A minibinder for the strand edge of a nucleotidyltransferase

The surface covered by this binder was an exposed beta strand, with a pair of phenylalanines nearby and charged residues in the surrounding loops. It belonged to a nucleotidyltransferase family protein from Verrucomicrobiota. All structures and binding outcomes here were predicted by computation rather than measured.

The target sequence was: MGLSKDWREFLELLNSRGVDYVIVGAHSLALHGRPRYTGDLDILVRSTPENARMLVDILNEFGFAASGFKESDFLKAEQLIQLGRAPTRIDLLTSISGVSSEEAFATKVSAELDGISVFVLAKDALIRNKRAVGRPQDLADLDVLDS

The 72-residue starting binder was: SLEERKNALFEKFKSRIENANLKELAEVYEDVQRLTSHLARQQIIDLAAFLMDKFSELTGGKEAPVYKLSLN

Structure prediction before any mutation:
Amino acid sequence: MGLSKDWREFLELLNSRGVDYVIVGAHSLALHGRPRYTGDLDILVRSTPENARMLVDILNEFGFAASGFKESDFLKAEQLIQLGRAPTRIDLLTSISGVSSEEAFATKVSAELDGISVFVLAKDALIRNKRAVGRPQDLADLDVLDS
Amino acid sequence: SLEERKNALFEKFKSRIENANLKELAEVYEDVQRLTSHLARQQIIDLAAFLMDKFSELTGGKEAPVYKLSLN
Repeated sequence: MGLSKDWREFLELLNSRGVDYVIVGAHSLALHGRPRYTGDLDILVRSTPENARMLVDILNEFGFAASGFKESDFLKAEQLIQLGRAPTRIDLLTSISGVSSEEAFATKVSAELDGISVFVLAKDALIRNKRAVGRPQDLADLDVLDS
Repeated sequence: SLEERKNALFEKFKSRIENANLKELAEVYEDVQRLTSHLARQQIIDLAAFLMDKFSELTGGKEAPVYKLSLN
């Protein structure tokens, strides 16, 4: 099953505007190992004033202008902003478990997701993230990642 | 224990979501927002996904909600 239209459009907006981001969660697992399909596209965004401005502009263009997004929504650590409708969801996170944002961005790697150039959490960081989250599925995902 | 209390609250919210109409769903979201300090980080993330899935079920996928939650 390929990338949804909403996910593709959003990633293209992020790339065209130069947002600093890292794909995390199940889609980052797919880029390092076997795909596990999910209804979420999970994106860690860097909390800088420049990124926050670009994200507000993107969300307004992406159809969420009425939601009243502000730069401050993206400048605080420990935030989840969830967008979209099932079965497609976009999660914007300002932090993840087990990995500092500074490390995530310093070690991010380039990859290709369904024909789109993206940045993704490095394999070692993804392993630490999965260990810190610790749900049964996350621990099972570690078996796929350990080679 | 603190972990048991967090799990009990999480399961209560999950049950409320499963049984909600749209008005009740909005009330659950507001309550989760107020009570995030009483939930684990991953429980908050899971509840957001449950809210989104239920919203789509109730609206036939016609609207796109936004959920903003503190993870602390």

The binder laid a short strand alongside the target's, with Y67, L69 and the adjoining L71 making backbone hydrogen bonds to target Q82, L80 and E78. Its third helix added salt bridges from R41, D46 and D53 to target E78, R135 and R89. Each design was compared with the parent sequence, meaning the best one up to that point.

The first design was Q42H+M52Q+A64Y. On the helix, Q42 had rested against target V133 and R135, and M52 against target Q82, L83, G84 and R89; in the loop, A64 had touched target F64. Computed binding went down sharply. H42 kept only target R135, while Q52 hydrogen-bonded to the target backbone and Y64 to target R85. The new polar bonds may not have repaid the loss of nonpolar contact.

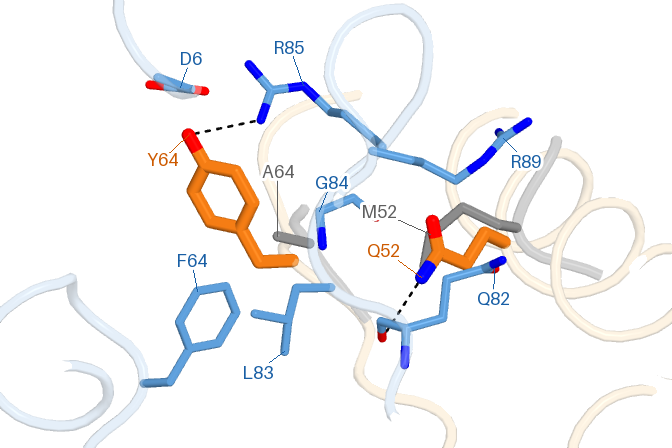
M52Q+A64Y near target F64, Q82, G84 and R85, with old side chains gray, new ones orange and target residues blue. Here and below, any dashes link polar atoms that lie close in one sampled model; the text follows the consensus of the predictions, so the two can differ.

Next came R41H+A48D+K68A. R41 had formed a salt bridge with target E78 and hydrogen bonds with S95 and S97, A48 had grazed the target strand, and K68 had paired with target D73. Predicted affinity was far lower, and the binder could not be placed reliably. Removing two salt-bridging side chains was a plausible cause.

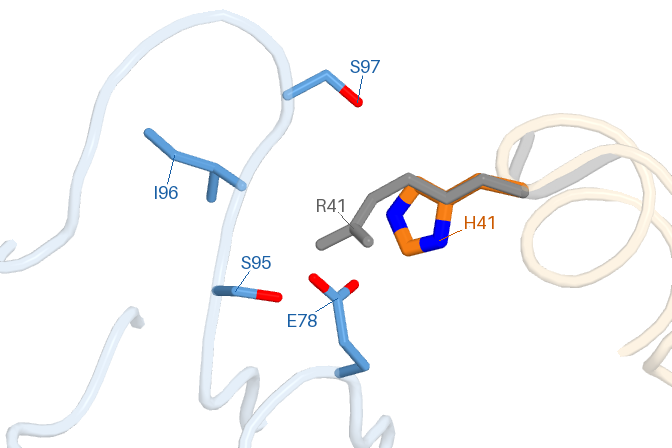
R41H overlaid on the parent's pose, near target E78, S95 and S97.

In G61L+L69V+S70Y, the loop glycine had lacked a steady partner, L69 had bonded to the backbone of target L80, and S70 had brushed target E78 and Q79. Computed binding fell steeply, leaving no trustworthy complex. The loop may have needed glycine's flexibility, or the strand may have tolerated its new side chains poorly.

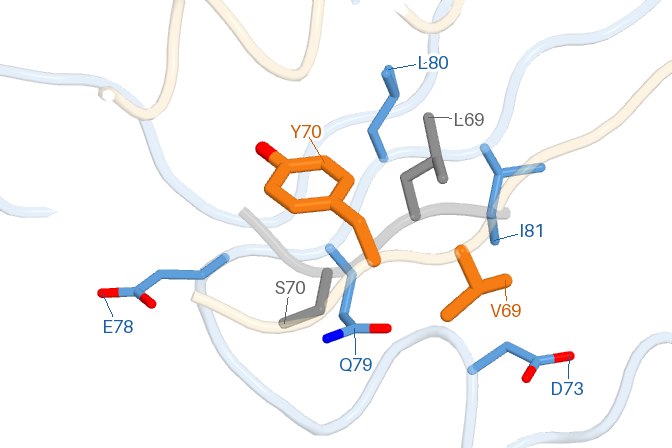
L69V+S70Y beside target E78, Q79 and L80.

M52Q+Y67I changed the methionine lying over target Q82 to G84 and the tyrosine whose backbone paired with target Q82. The result was much lower predicted affinity. I67 kept the pairing and Q52 again bonded to the target backbone, but position 52 lost target L83 and R89, and A64 lost target F64. With both glutamine designs down, position 52 seemed to prefer a hydrophobic residue, though neither design isolated it.

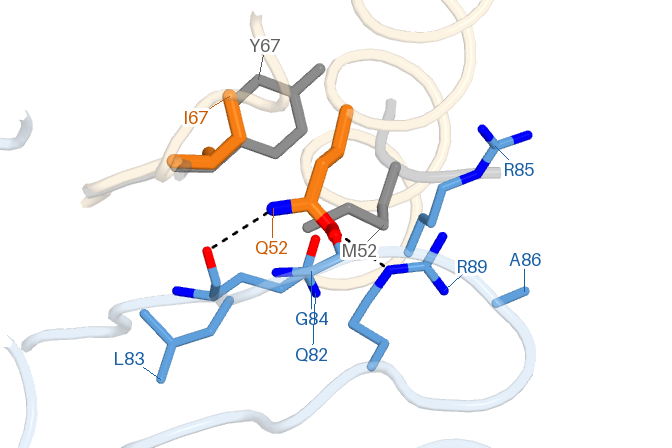
M52Q+Y67I near target Q82, L83, G84 and R89.

R41S+L69D replaced the arginine bridging to target E78 and the leucine opposite target L80. Computed binding dropped a long way, with no dependable placement. Serine could not supply the salt bridge, and aspartate, a poor strand former, probably weakened the pairing.

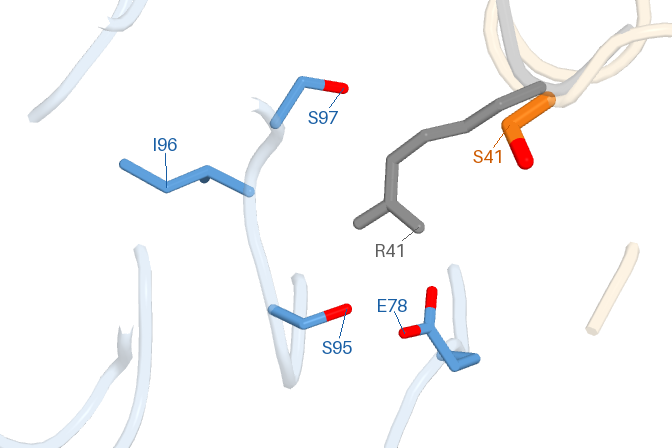
R41S overlaid on the parent's pose, near target E78, S95 and S97.

A64L+Y67N altered the alanine touching target F64 and the tyrosine paired with target Q82. Predicted affinity came out far lower, and the binding arrangement was uncertain. Asparagine favors strands less than tyrosine does, which may have mattered even for a backbone contact.

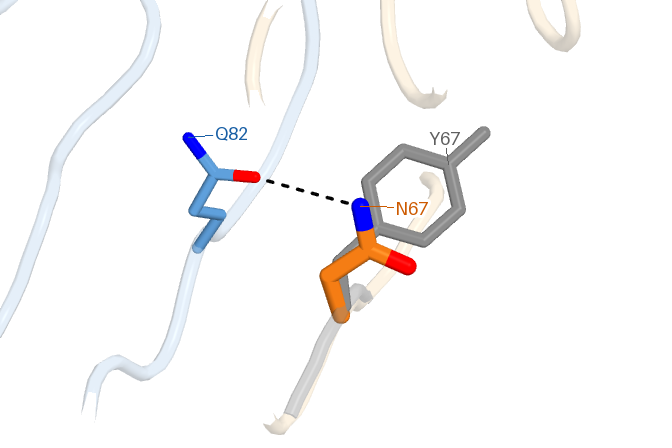
Y67N beside target Q82.

E63Y+L69N involved a loop glutamate with no lasting target contact and the leucine paired with target L80. There was a large fall in computed binding, and no convincing complex emerged. A small polar residue in the strand was again a reasonable suspect.

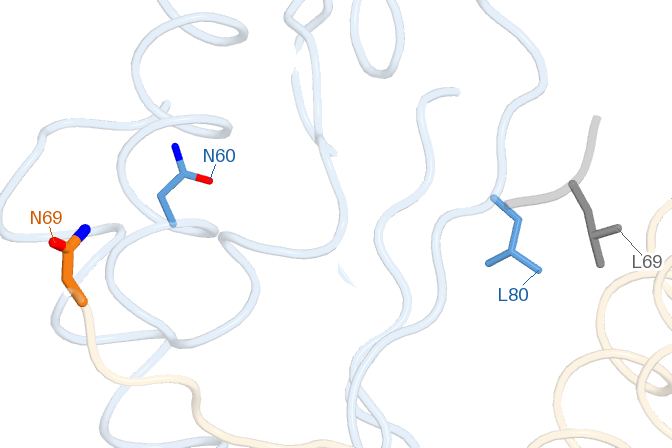
L69N overlaid on the parent's pose, near target N60 and L80.

M52W+A64D changed the methionine against target Q82, L83, G84 and R89, along with the alanine against target F64. Computed binding went up, and this became the parent sequence. W52 reached target A86 and T88, and D64 added target G84 and R85, although positions 52 and 66 lost target L83. The broad ring probably covered more of the target loop, and an acid suited the nearby arginine, but the two contributions could not be separated.

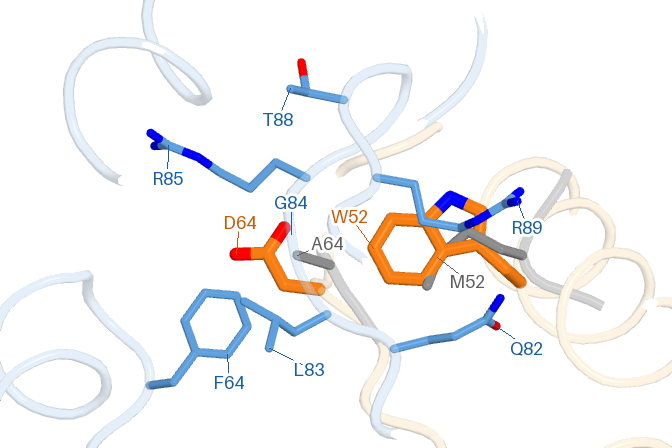
M52W+A64D among target F64, Q82, G84, R85, T88 and R89.

On that background came D64M+V66A+L69K. D64 had touched target F64, G84 and R85, V66 had nestled against target F64 and F69, and L69 had paired with target L80. Predicted affinity was much lower, with no reliable pose. Shrinking the valine likely removed hydrophobic contact with the phenylalanines, though either other change could have contributed.

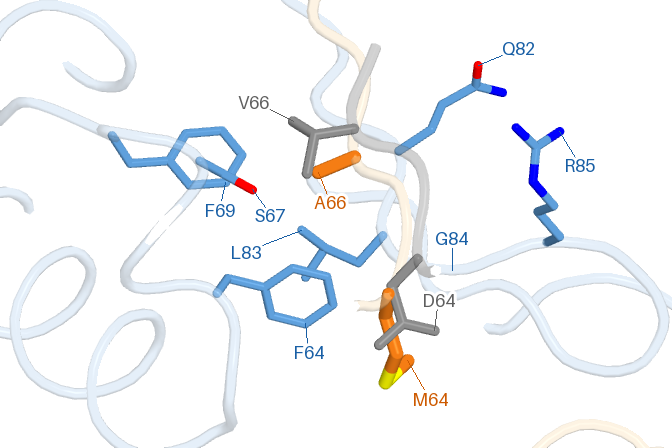
D64M+V66A near target F64, F69 and R85.

D64I+L69F+S70D changed that same aspartate by target R85, the leucine opposite target L80, and a serine that now hydrogen-bonded to target Q79. Computed binding went down. The new phenylalanine leaned on target L80, but D70 lacked the serine's hydrogen bond, and positions 64 and 52 both lost target G84. Those losses apparently outweighed the added packing.

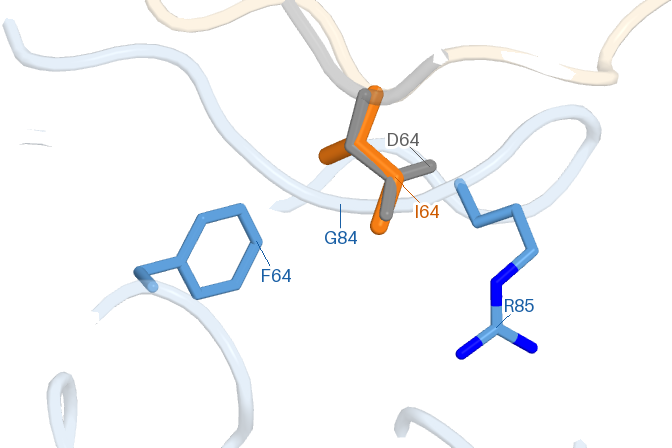
D64I beside target F64, G84 and R85.

In A49N+P65I+N72Q, all three original residues had made only glancing contact: A49 with target Q82 and R89, P65 around target G84, and N72 with target E78. Predicted affinity was far higher, and the design became the parent sequence. N49 hydrogen-bonded to target Q82 and R89, I65 paired its backbone with target G84, and Q72 settled against target E78. Unlike proline, isoleucine has a backbone NH and a less restricted backbone, which may have let the pairing extend. Nearby, D64 gained a salt bridge and K62 a backbone hydrogen bond to target R85, while R41 let go of target S95. The credit belonged to the three changes together.

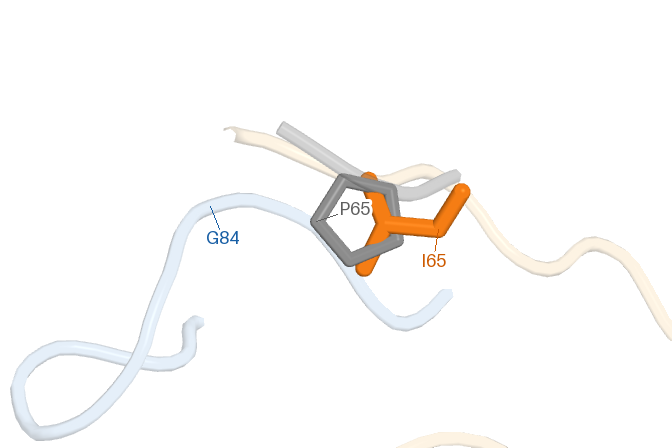
P65I beside target G84.

E63I+L69E+S70N followed. E63 had skimmed target G84 and R85, L69 had paired with target L80, and S70 had bonded to target Q79. Computed binding went far down, and the binder found no clear position. This fitted the suspicion that position 69 disliked polar residues, although the serine's bond was also at stake.

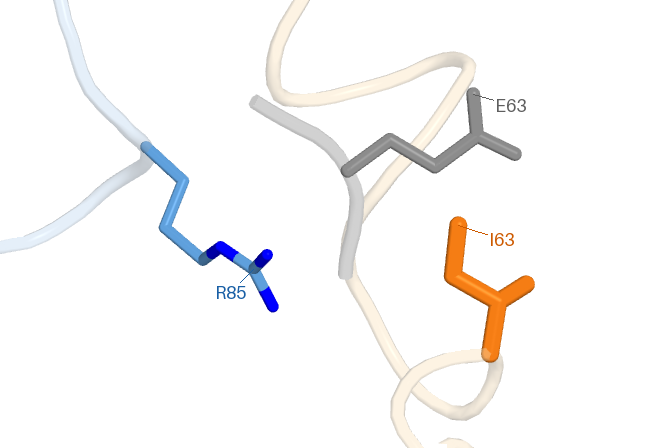
E63I overlaid on the parent's pose, near target R85.

Q42E+L69F replaced the glutamine resting on target R135 and the leucine paired with target L80. Predicted affinity was essentially unchanged, so the parent sequence stayed. The strand pairing held, and both E42 and D46 formed salt bridges with target R135. Such bridges may have gained little over the charges' interactions with water.

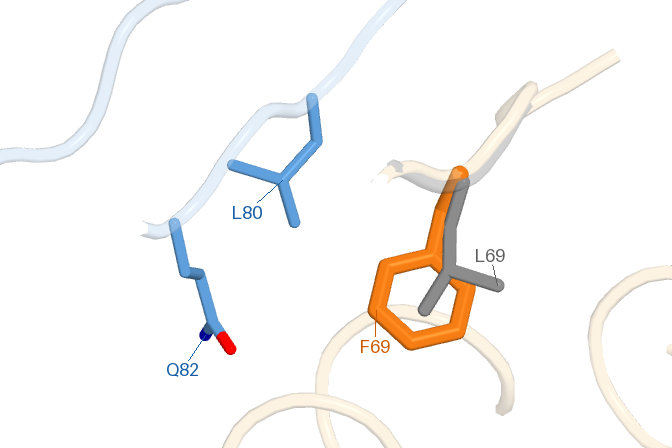
L69F beside target L80 and Q82.

In N49D+K62Y+K68E, the asparagine had bonded to target Q82 and R89, the K62 backbone to target R85, and K68 had bridged to target D73. A steep drop in computed binding followed. D49 bridged to target R89 but lost target Q82, Y62 hardly reached target R85, and E68 put a negative charge beside target D73. Turning attraction into repulsion was a likely part of the cost.

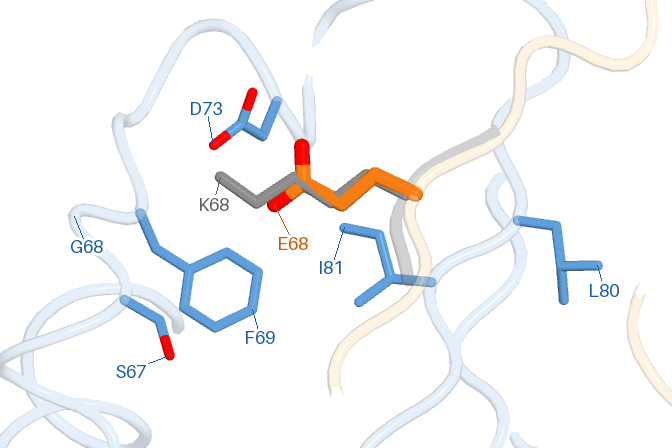
K68E near target F69, D73 and I81.

R41K+N49H exchanged the arginine that held target E78 and S97 and the asparagine that held target Q82 and R89. Predicted affinity was lower. K41 kept the salt bridge without the bond to target S97, and H49 merely rested on target R89. Hydrogen-bond geometry therefore seemed to matter in addition to charge.

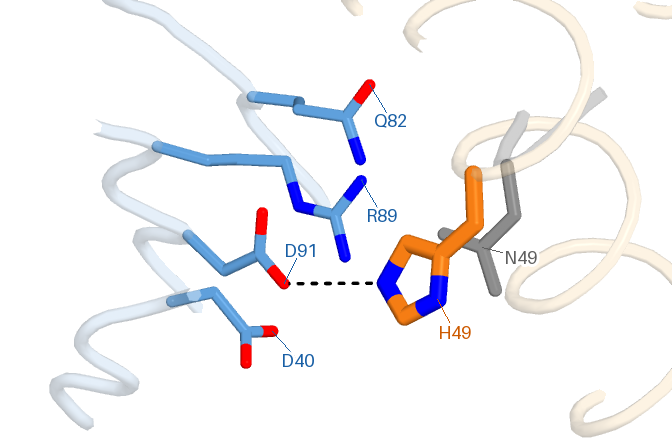
N49H near target Q82, R89 and D91.

W52F+L69F changed the tryptophan spread over target Q82 to R85 and R89, and the leucine opposite target L80. Computed binding held about level, and the parent sequence was kept. F52 covered the same target residues plus A86, and the strand stayed paired. A smaller aromatic ring was apparently enough.

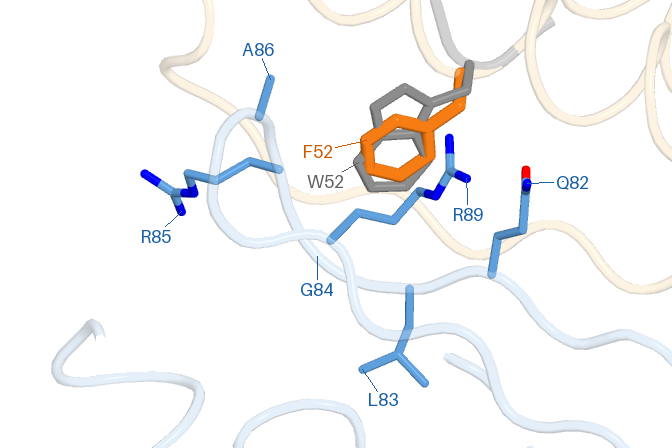
W52F against target Q82, G84, R85, A86 and R89.

A48S+Y67H+L71R altered an alanine lightly touching target L80 and Q82, the tyrosine paired with target Q82, and a leucine lying against target E78 and L80. Predicted affinity was far lower, and no credible complex remained to explain why. Placing a charge where leucine had met leucine was one possible cause.

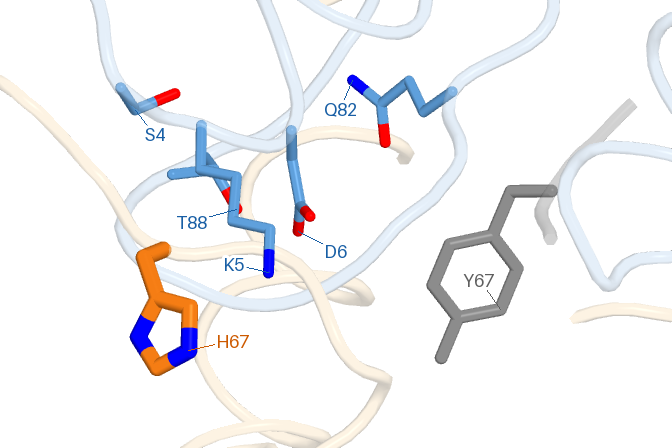
Y67H overlaid on the parent's pose, near target D6, Q82 and T88.

The best design overall was thus A49N+M52W+A64D+P65I+N72Q, with a confidently modelled interface and far higher predicted affinity than the start.

Its sequence was: SLEERKNALFEKFKSRIENANLKELAEVYEDVQRLTSHLARQQIIDLANFLWDKFSELTGGKEDIVYKLSLQ

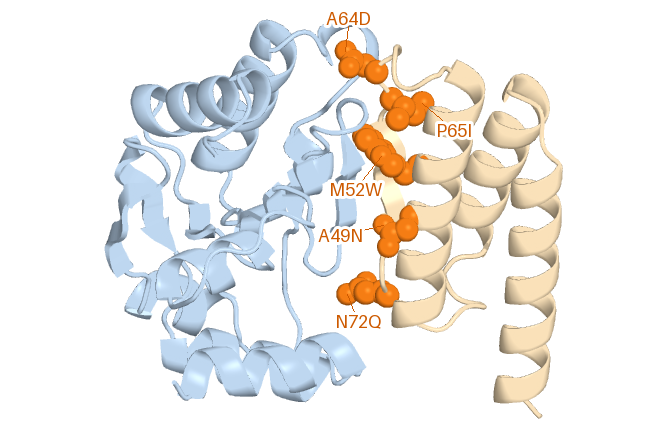
The final complex, with the target pale blue, the binder pale orange and side chains that differ from the start as orange spheres.

What the predictions favored was a binder paired along the target's strand edge, through the backbones of I65, Y67, L69 and L71. Along that stretch, the best designs kept hydrophobic V66 against the target's phenylalanines, positive K68 beside target D73, S70 bonded to target Q79, and leucine or phenylalanine at 69. Around it, they had an aromatic ring at 52, asparagine at 49 for target Q82 and R89, arginine at 41 for target E78 and S97, and aspartate at 64 for target R85.

Because changes always came in groups, the cautions were inferences too. The predictions argued against polar or charged residues at binder position 69, glutamine at 52, an acid at 68, and replacing R41 or Y67, while extra salt bridges to target R135 brought no evident gain.